Reading side-chain swaps in a minibinder against a bacterial short chain dehydrogenase

The surface this binder covers on the bacterial short chain dehydrogenase is a largely hydrophobic beta strand and the helices on either side of it. The 67-residue minibinder pairs its first strand with that target strand, lays its second helix along one flank and drapes its N-terminal loop over the other.

Target sequence: MKLKDKVAVITGSSKGIGAGIAKEYAKEGAKVVVNYASSKESADRVVAEITRNGGTAIAVQADISKIADIKRLFEEVNKAYGKLDILVNNASVWRYEMLAD

Starting binder: MEFDVPEGGLVAYRDGDYVEVIDYRDGVIKRKRIKLDDKAYEELEKLELEETTKAMVKEFIEITKQN

Modelled complex:
């Protein structure tokens, strides 16, 4: 497991490419924070898939266009896991490609 | 440590006493390393990043320096 015991936060990871990254990182042993702005149900489904497969994840609501939300997001990461090793800022992109090698 | 960086995104990760910022937003990978010392925030402010992205990397550094 390439990411054993690493803590990762992936912004915008309740759907699409971000959700895929979160699931793949968890499969590689990372403890994951799934970030969503509005779709709690989608984020909960990603977390449930990760935990059902033996991984570790939580969902945290934050609108990363807002500084106050960013600060709160990272406070929650620190509270949940006590460290952070990887930040993936999954920008809104018109060109998403699958994370694969 | 090796992991995939999504095209169109940015990744920051801890590498010992450094945080490496990998910017892949423009189809070209740009890398910058920030030593986790008293000048880390000064170095972060020099990067050409959006303010919210800088805020996230700053928070990352905050957590990392506490550990």
């Amino acid at each position: 497991m390439k990411l054993k015991d690493k803590v990762a936060v992936i912004t915008g990871s309740s759907k699409g490419i971000g959700a895929g990254i979160a699931k793949e990182y968890a499969k590689e042993g990372a403890k994951v924070v799934v970030n969503y702005a509005s779709s709690k149900e989608s984020a909960d489904r990603v977390v449930a898939e990760i935990t059902r497969n033996g991984g570790t994840a939580i969902a945290v609501q934050a609108d990363i266009s807002k500084i106050a939300d960013i600060k709160r997001l990272f406070e929650e990461v620190n509270k949940a896991y006590g460290k952070l090793d990887i930040l993936v800022n999954n920008a809104s992109v018109w060109r998403y490609e699958m994370l694969a090698d | 440590m090796e992991f995939d960086v999504p095209e169109g995104g940015l990744v920051a990760y801890r590498d010992g006493d450094y945080v490496e910022v990998i910017d892949y937003r423009d189809g070209v990978i740009k890398r910058k390393r920030i030593k986790l010392d008293d000048k880390a925030y000064e170095e972060l402010e020099k990067l050409e990043l959006e303010e919210t992205t800088k805020a996230m990397v700053k928070e990352f550094i905050e957590i990392t320096k506490q550990n």

All structures and effects on binding here come from computer modelling, with nothing measured in the lab. Each candidate is compared with the baseline, meaning the best design so far, and its swaps carry forward only if it becomes the new baseline.

The first candidate combines D4I, V11H, Y13N and E59D, and its predicted affinity is lower. The binder's Tyr13 rests against target Ile86, which asparagine only grazes. Shortening Glu59 in the binder's helix preserves contact with target Phe74 but gives up Lys71, and position 4 loses its backbone hydrogen bond to target Tyr25. Any of these losses could contribute.

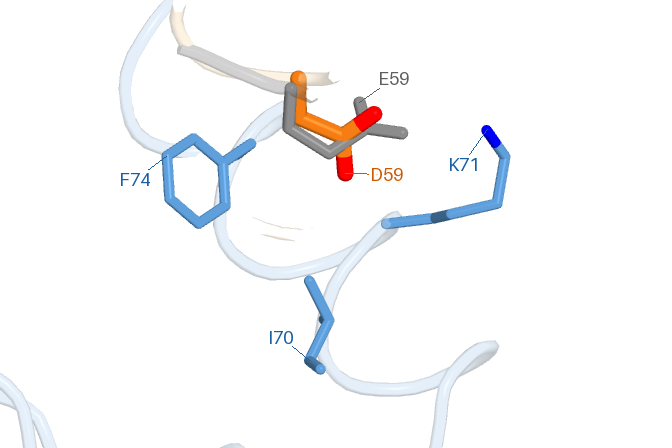
E59D beside target Ile70, Lys71 and Phe74, with the old side chain gray, the new one orange and target residues blue. Throughout, dashed lines are the polar contacts of just the one model drawn; only those that persist from model to model count as bonds in the text.

With E7Q, A12K and E51D, predicted affinity is far lower. The binder's Ala12 lies against target Leu87 and shares a backbone hydrogen bond with it. Lysine keeps neither interaction, and the binder shifts position. A long, charged side chain probably suits this greasy spot poorly, though the other swaps may share the blame.

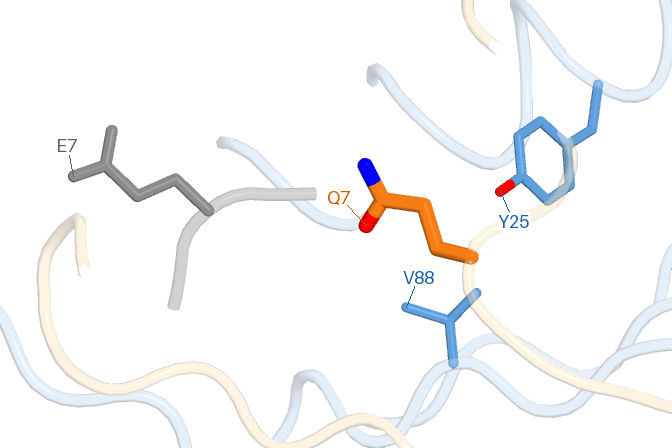
E7Q near target Tyr25 and Val88, with the old binder overlaid on the new pose.

M56L with E59F leaves predicted affinity about the same. Both helix positions reach further, Leu56 adding target Thr11 and Leu87, and Phe59 adding target Ile70. Meanwhile the binder's Thr52 and Ala55 lose Ile70, so the packing seems to be redistributed with no net benefit.

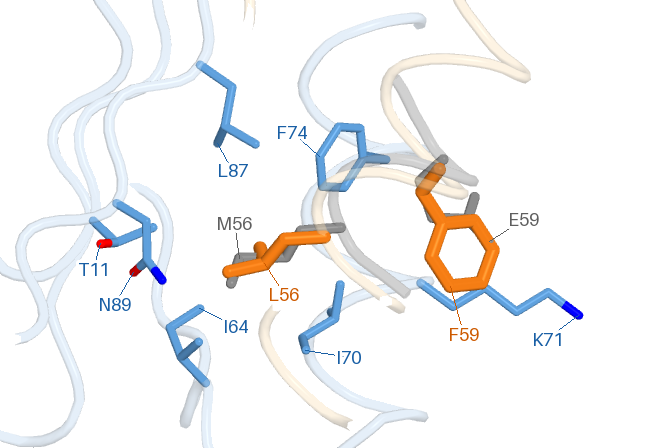
M56L and E59F among target Thr11, Ile64, Ile70, Lys71, Phe74 and Leu87.

Next come A12G, E51D, V57I and I63D, which give much lower predicted affinity. The binder's Ile63 nestles among target Phe74, Asn78, Lys83 and Leu84, whereas aspartate offers only a hydrogen bond to Asn78. Gly12 retains the strand pairing but has no methyl group to set against target Leu87. Lost nonpolar packing is a likely cost at both sites.

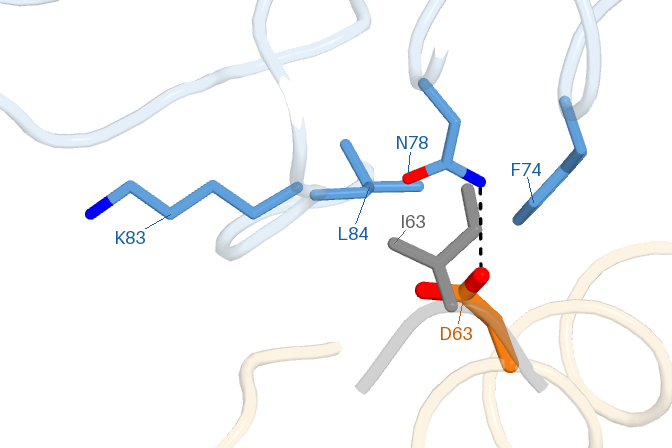
I63D with target Phe74, Asn78, Lys83 and Leu84.

Pairing D4G with F60Y makes little difference to predicted affinity. The binder's Tyr60 keeps the old ring's contacts, adds target Ile86 and hydrogen-bonds to the backbone of target Asp85. However, binder Arg14 loses its own bond to Asp85 and Gly4 lets go of target Tyr25, which may cancel the gain.

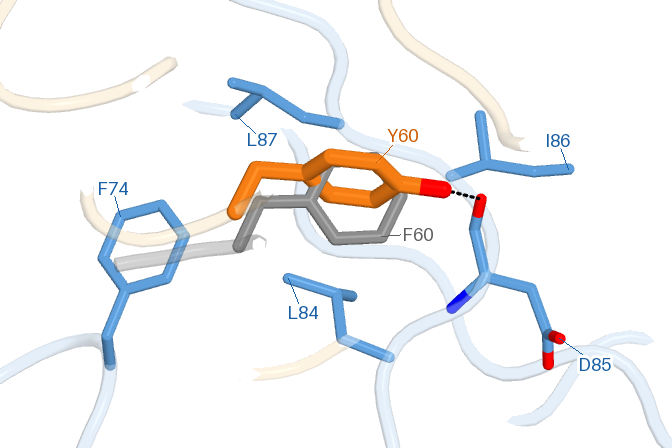
F60Y beside target Phe74 and Leu84 through Leu87.

For V11W plus F60V, predicted affinity comes out lower. Tryptophan on the binder's strand adds target Ile86 to the existing Val88 contact, while the smaller Val60 no longer reaches target Asp85. Valine generally favors strands over helices, so both swaps might cost the binder some local stability.

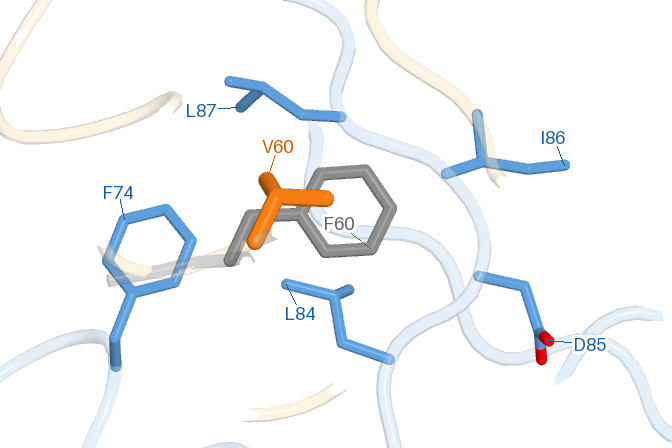
F60V beside target Phe74 and Leu84 through Leu87.

The candidate carrying D4V, G8L, L10T and T52W has lower predicted affinity. The binder's Thr52 sits against target Ser65 and Ile70, but the bulky tryptophan lies against Ile64, Asn89 and Ala91 instead. Binder Ala55 also loses Ile70, and a new contact between binder Leu8 and target Tyr96 apparently fails to compensate.

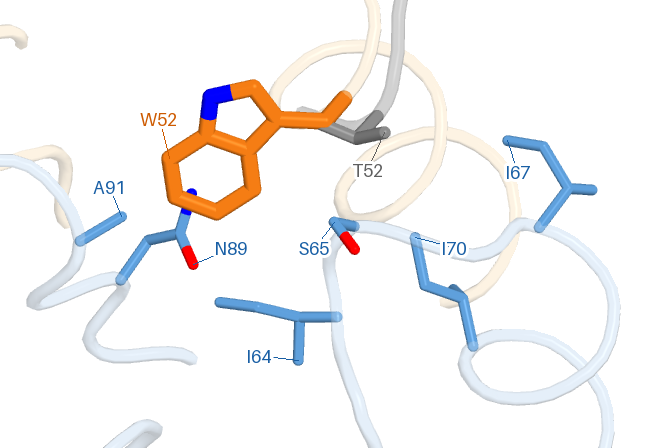
T52W among target Ile64, Ser65, Ile70, Asn89 and Ala91.

K35L, F60L and K65M together give higher predicted affinity, and this becomes the baseline. The contacts offer no clear reason: binder positions 35 and 65 stay off the target, and Leu60 keeps target Leu84 while dropping Asp85 and Leu87. Leucine may fit more comfortably, or the benefit may lie within the binder's own fold.

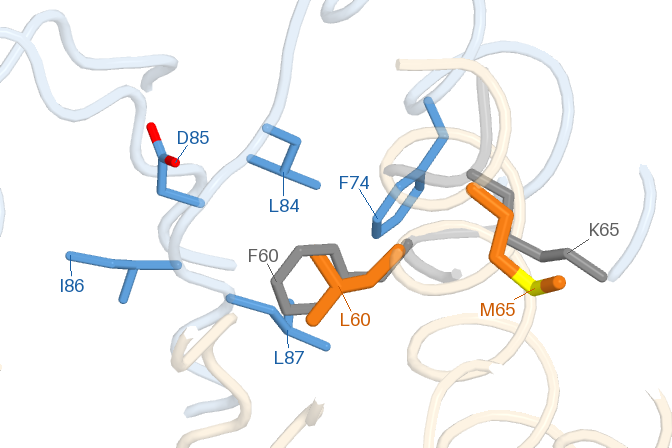
F60L and K65M, shown with target Phe74 and Leu84 through Leu87.

Adding M1Q, E7P, R14H and T64I also yields higher predicted affinity, so all four join the baseline. Gln1 gives up methionine's contacts with target Leu3, Lys6 and Ile86, and His14 preserves the backbone bond to target Asp85. Binder Leu60 regains Asp85, but the contacts hardly explain the gain. Pro7 has no stable partner and might help by stiffening the binder's loop.

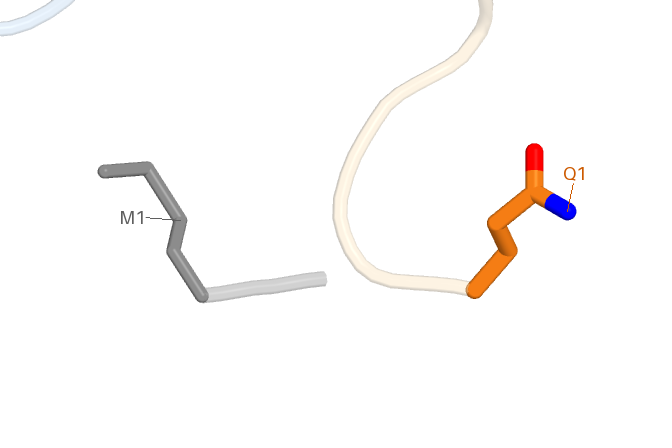
M1Q with the old binder overlaid on the new pose and no target residue close enough to draw.

After A12L, I63L and Q66M, predicted affinity is much lower. The binder's strand slips: Val11 takes over the backbone bond to target Leu87 from position 12, and Leu10 loses its bond to target Asn89. In the helix, Leu63 misses target Phe74, which isoleucine reaches. The altered pairing looks costly, but its cause is not isolated.

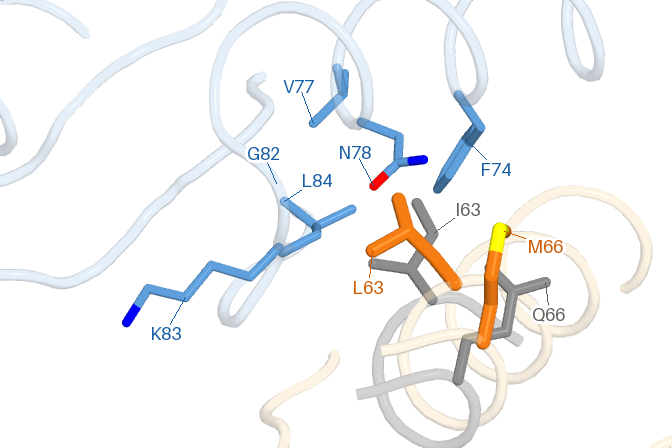
I63L and Q66M near target Phe74, Asn78, Lys83 and Leu84.

Swapping in P6L, V11H, T52I and L60Y sends predicted affinity far lower. The binder's Pro6 tucks against target Ile21 and Val88, while leucine moves to Ile17. Tyr60 again bonds to the backbone of target Asp85, but the binder shifts and its Thr53 loses a hydrogen bond to target Asn89. A locally attractive contact can accompany a poorer overall fit.

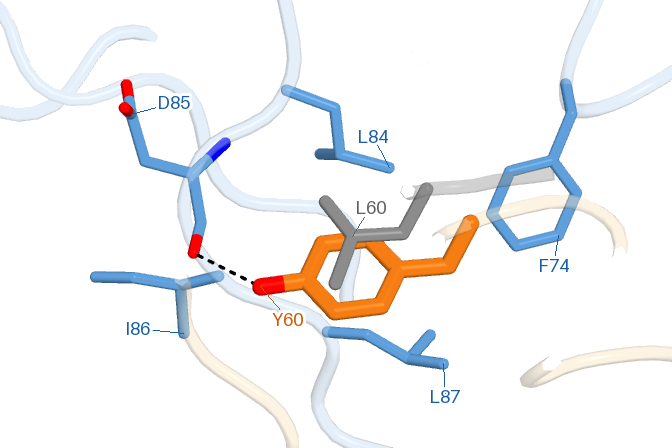
L60Y beside target Phe74 and Leu84 through Leu87.

F3Y with M56Y results in far lower predicted affinity. In the baseline, binder Phe3 touches target Leu3 and Ile86, and Met56 fits among target Ile64, Ile70, Phe74, Leu87 and Asn89. This candidate cannot be placed reliably, so its contacts are unknown. A rigid, polar-tipped ring may struggle where flexible methionine fits.

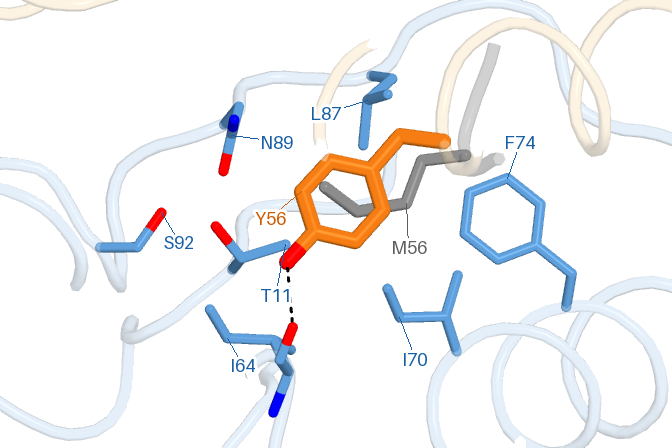
M56Y with target Ile64, Ile70, Phe74, Leu87 and Asn89.

When V11I is combined with L60F, predicted affinity is lower. The binder's Ile11 meets target Val88 just as valine does, and restoring Phe60 recovers target Leu87. Contacts alone do not account for the drop, although it agrees with the earlier hint that leucine suits position 60.

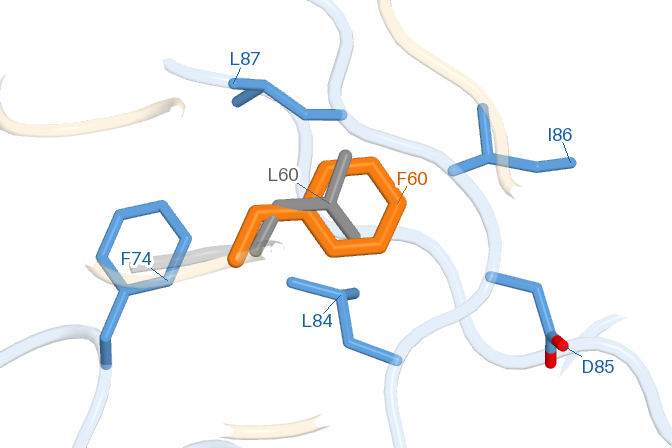
L60F beside target Phe74 and Leu84 through Leu87.

L10M, E51M and I64F make predicted affinity much lower. The binder's Met10 keeps the backbone bond to target Asn89 and adds packing there, while positions 51 and 64 lose only glancing contacts with target Ile67 and Leu84. Such small changes leave the size of the drop unexplained.

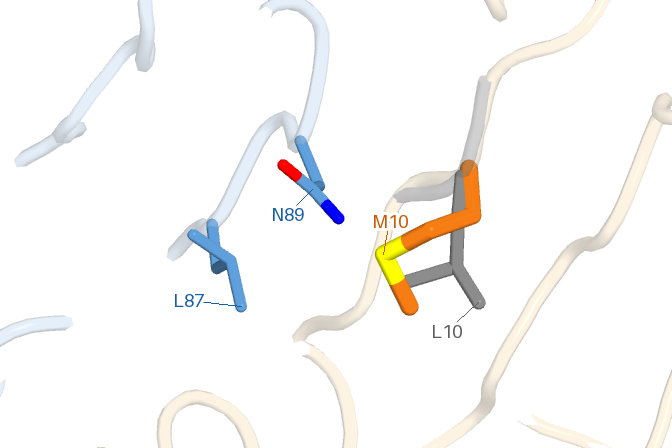
L10M next to target Leu87 and Asn89.

With D4E, L10I and A12L, predicted affinity is essentially unchanged. This time the binder's Leu12 retains the backbone bond to target Leu87 and leans on that residue, while Ile10 stays paired with target Asn89. Glu4 engages target Ile21 and Tyr25. Leucine at position 12 therefore does not always push the strand out of register.

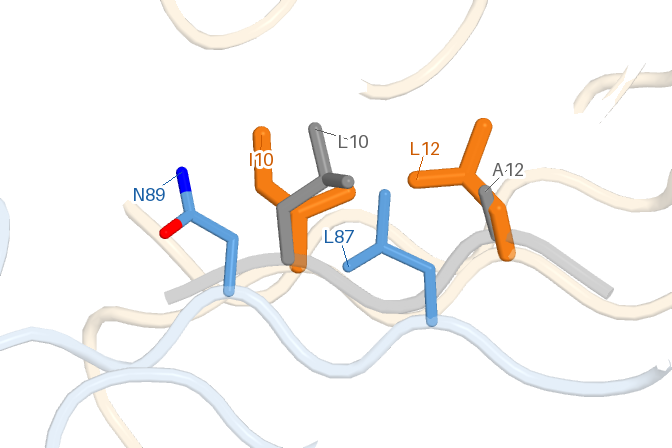
A12L and L10I opposite target Leu87 and Asn89.

The pair I22L and D23Q brings higher predicted affinity and is kept in the baseline. Both lie on the binder's second strand, without lasting target contact before or after. Elsewhere, binder Phe3 gains target Tyr25, Pro6 gains target Asn90 and Pro7 gains target Ile17. The effect may be indirect, through how the binder's fold presents its N-terminal loop.

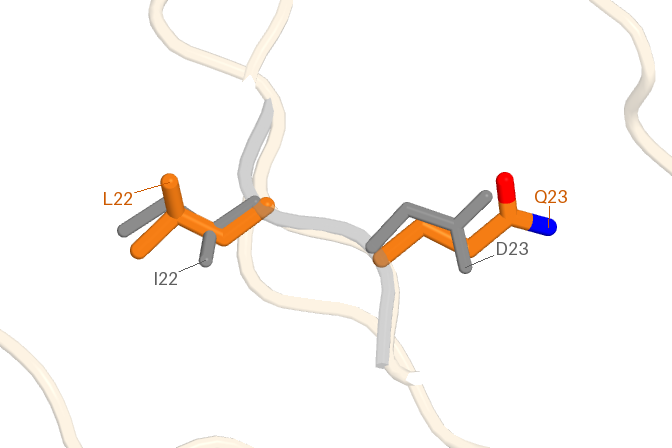
I22L and D23Q, with no target residue close enough to draw.

Introducing P6T, G9A, M56L and I63F leaves predicted affinity far lower. The binder's Thr6 loses proline's contacts with target Ile21, Val88 and Asn90, the binder moves, and neither Leu56 nor Phe63 touches target Phe74. Since M56L is tolerated in an earlier candidate, the other swaps or the combination seem likelier causes.

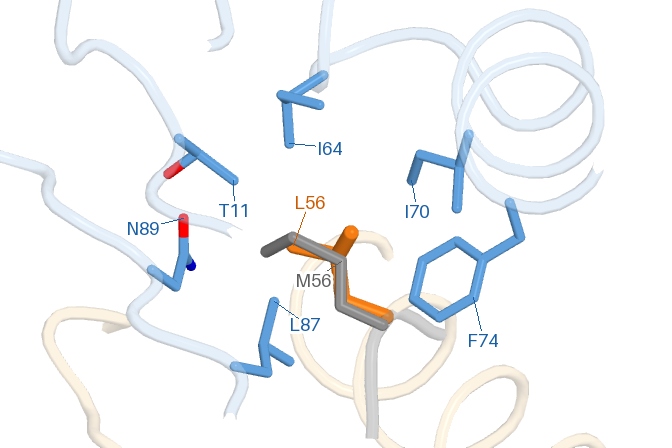
M56L among target Thr11, Ile64, Ile70, Phe74, Leu87 and Asn89.

For Q1N, E50Q, M56Y and V57Q, predicted affinity is much lower. The binder's Tyr56 hydrogen-bonds to target Asn89 but loses Phe74 and Leu87. The binder is displaced, its Thr52 and Thr53 lose their partners, and Gln50 lacks glutamate's hydrogen bond to target Tyr96. Tyrosine again looks like an awkward fit at position 56.

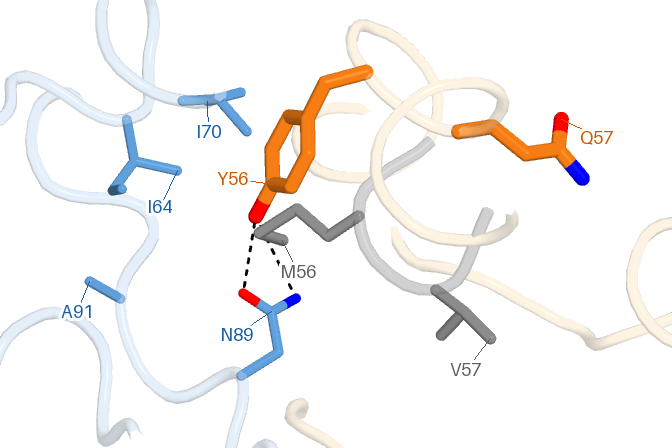
M56Y and V57Q near target Ile64, Ile70, Asn89 and Ala91, with the old binder overlaid on the new pose.

K30I plus E50P holds predicted affinity roughly level. Binder position 30 stays clear of the target, and Pro50 gives up both the hydrogen bond and the packing with target Tyr96. That loop interaction thus appears dispensable, and its loss probably does not explain the previous candidate's drop.

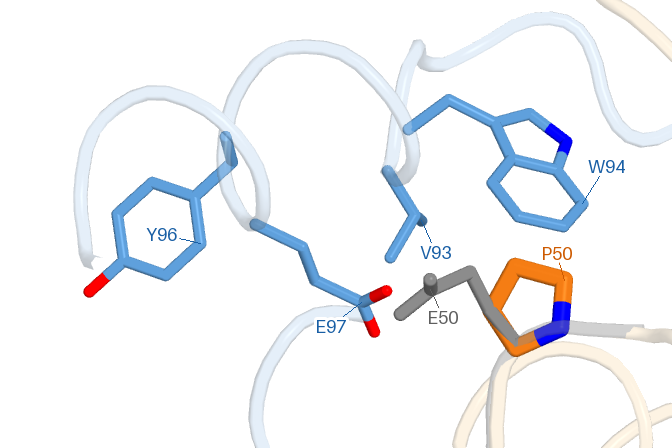
E50P near target Val93, Trp94, Tyr96 and Glu97.

The best design overall is the baseline reached with I22L and D23Q, which also carries M1Q, E7P, R14H, K35L, F60L, T64I and K65M. Its predicted affinity is far higher than the starting binder's, and its interface is modelled with confidence.

Final binder: QEFDVPPGGLVAYHDGDYVEVLQYRDGVIKRKRILLDDKAYEELEKLELEETTKAMVKELIEIIMQN

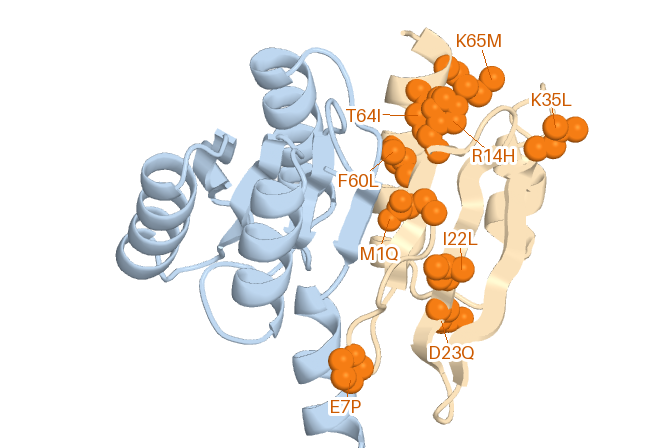
The final complex, with the target pale blue, the binder pale orange and side chains that differ from the start as orange spheres.

For this target, the predictions favor a strand held in register, with binder positions 10, 12 and 14 bonded to the backbones of target Asn89, Leu87 and Asp85. Alanine works at 12 and leucine can, while candidates with lysine or glycine fare badly. Binder Val11 and Tyr13 cover target Val88 and Ile86, and Phe3 and Pro6 add nonpolar packing from the loop. On the binder's helix, they favor a small threonine at 52, Thr53 bonded to target Asn89, flexible methionine at 56, leucine at 60 and isoleucine at 63, with 56 and 63 both reaching target Phe74.

The predictions argue against tyrosine at 56 and against anything that displaces the binder. Every candidate replacing binder Pro6, Val11, Glu51, Thr52 or Ile63 also loses ground, although none of those swaps is tested alone. The gains come from sets of swaps mostly at the rim of the interface or away from it, so the favored design keeps the strand pairing and hydrophobic center intact and refines the scaffold around them.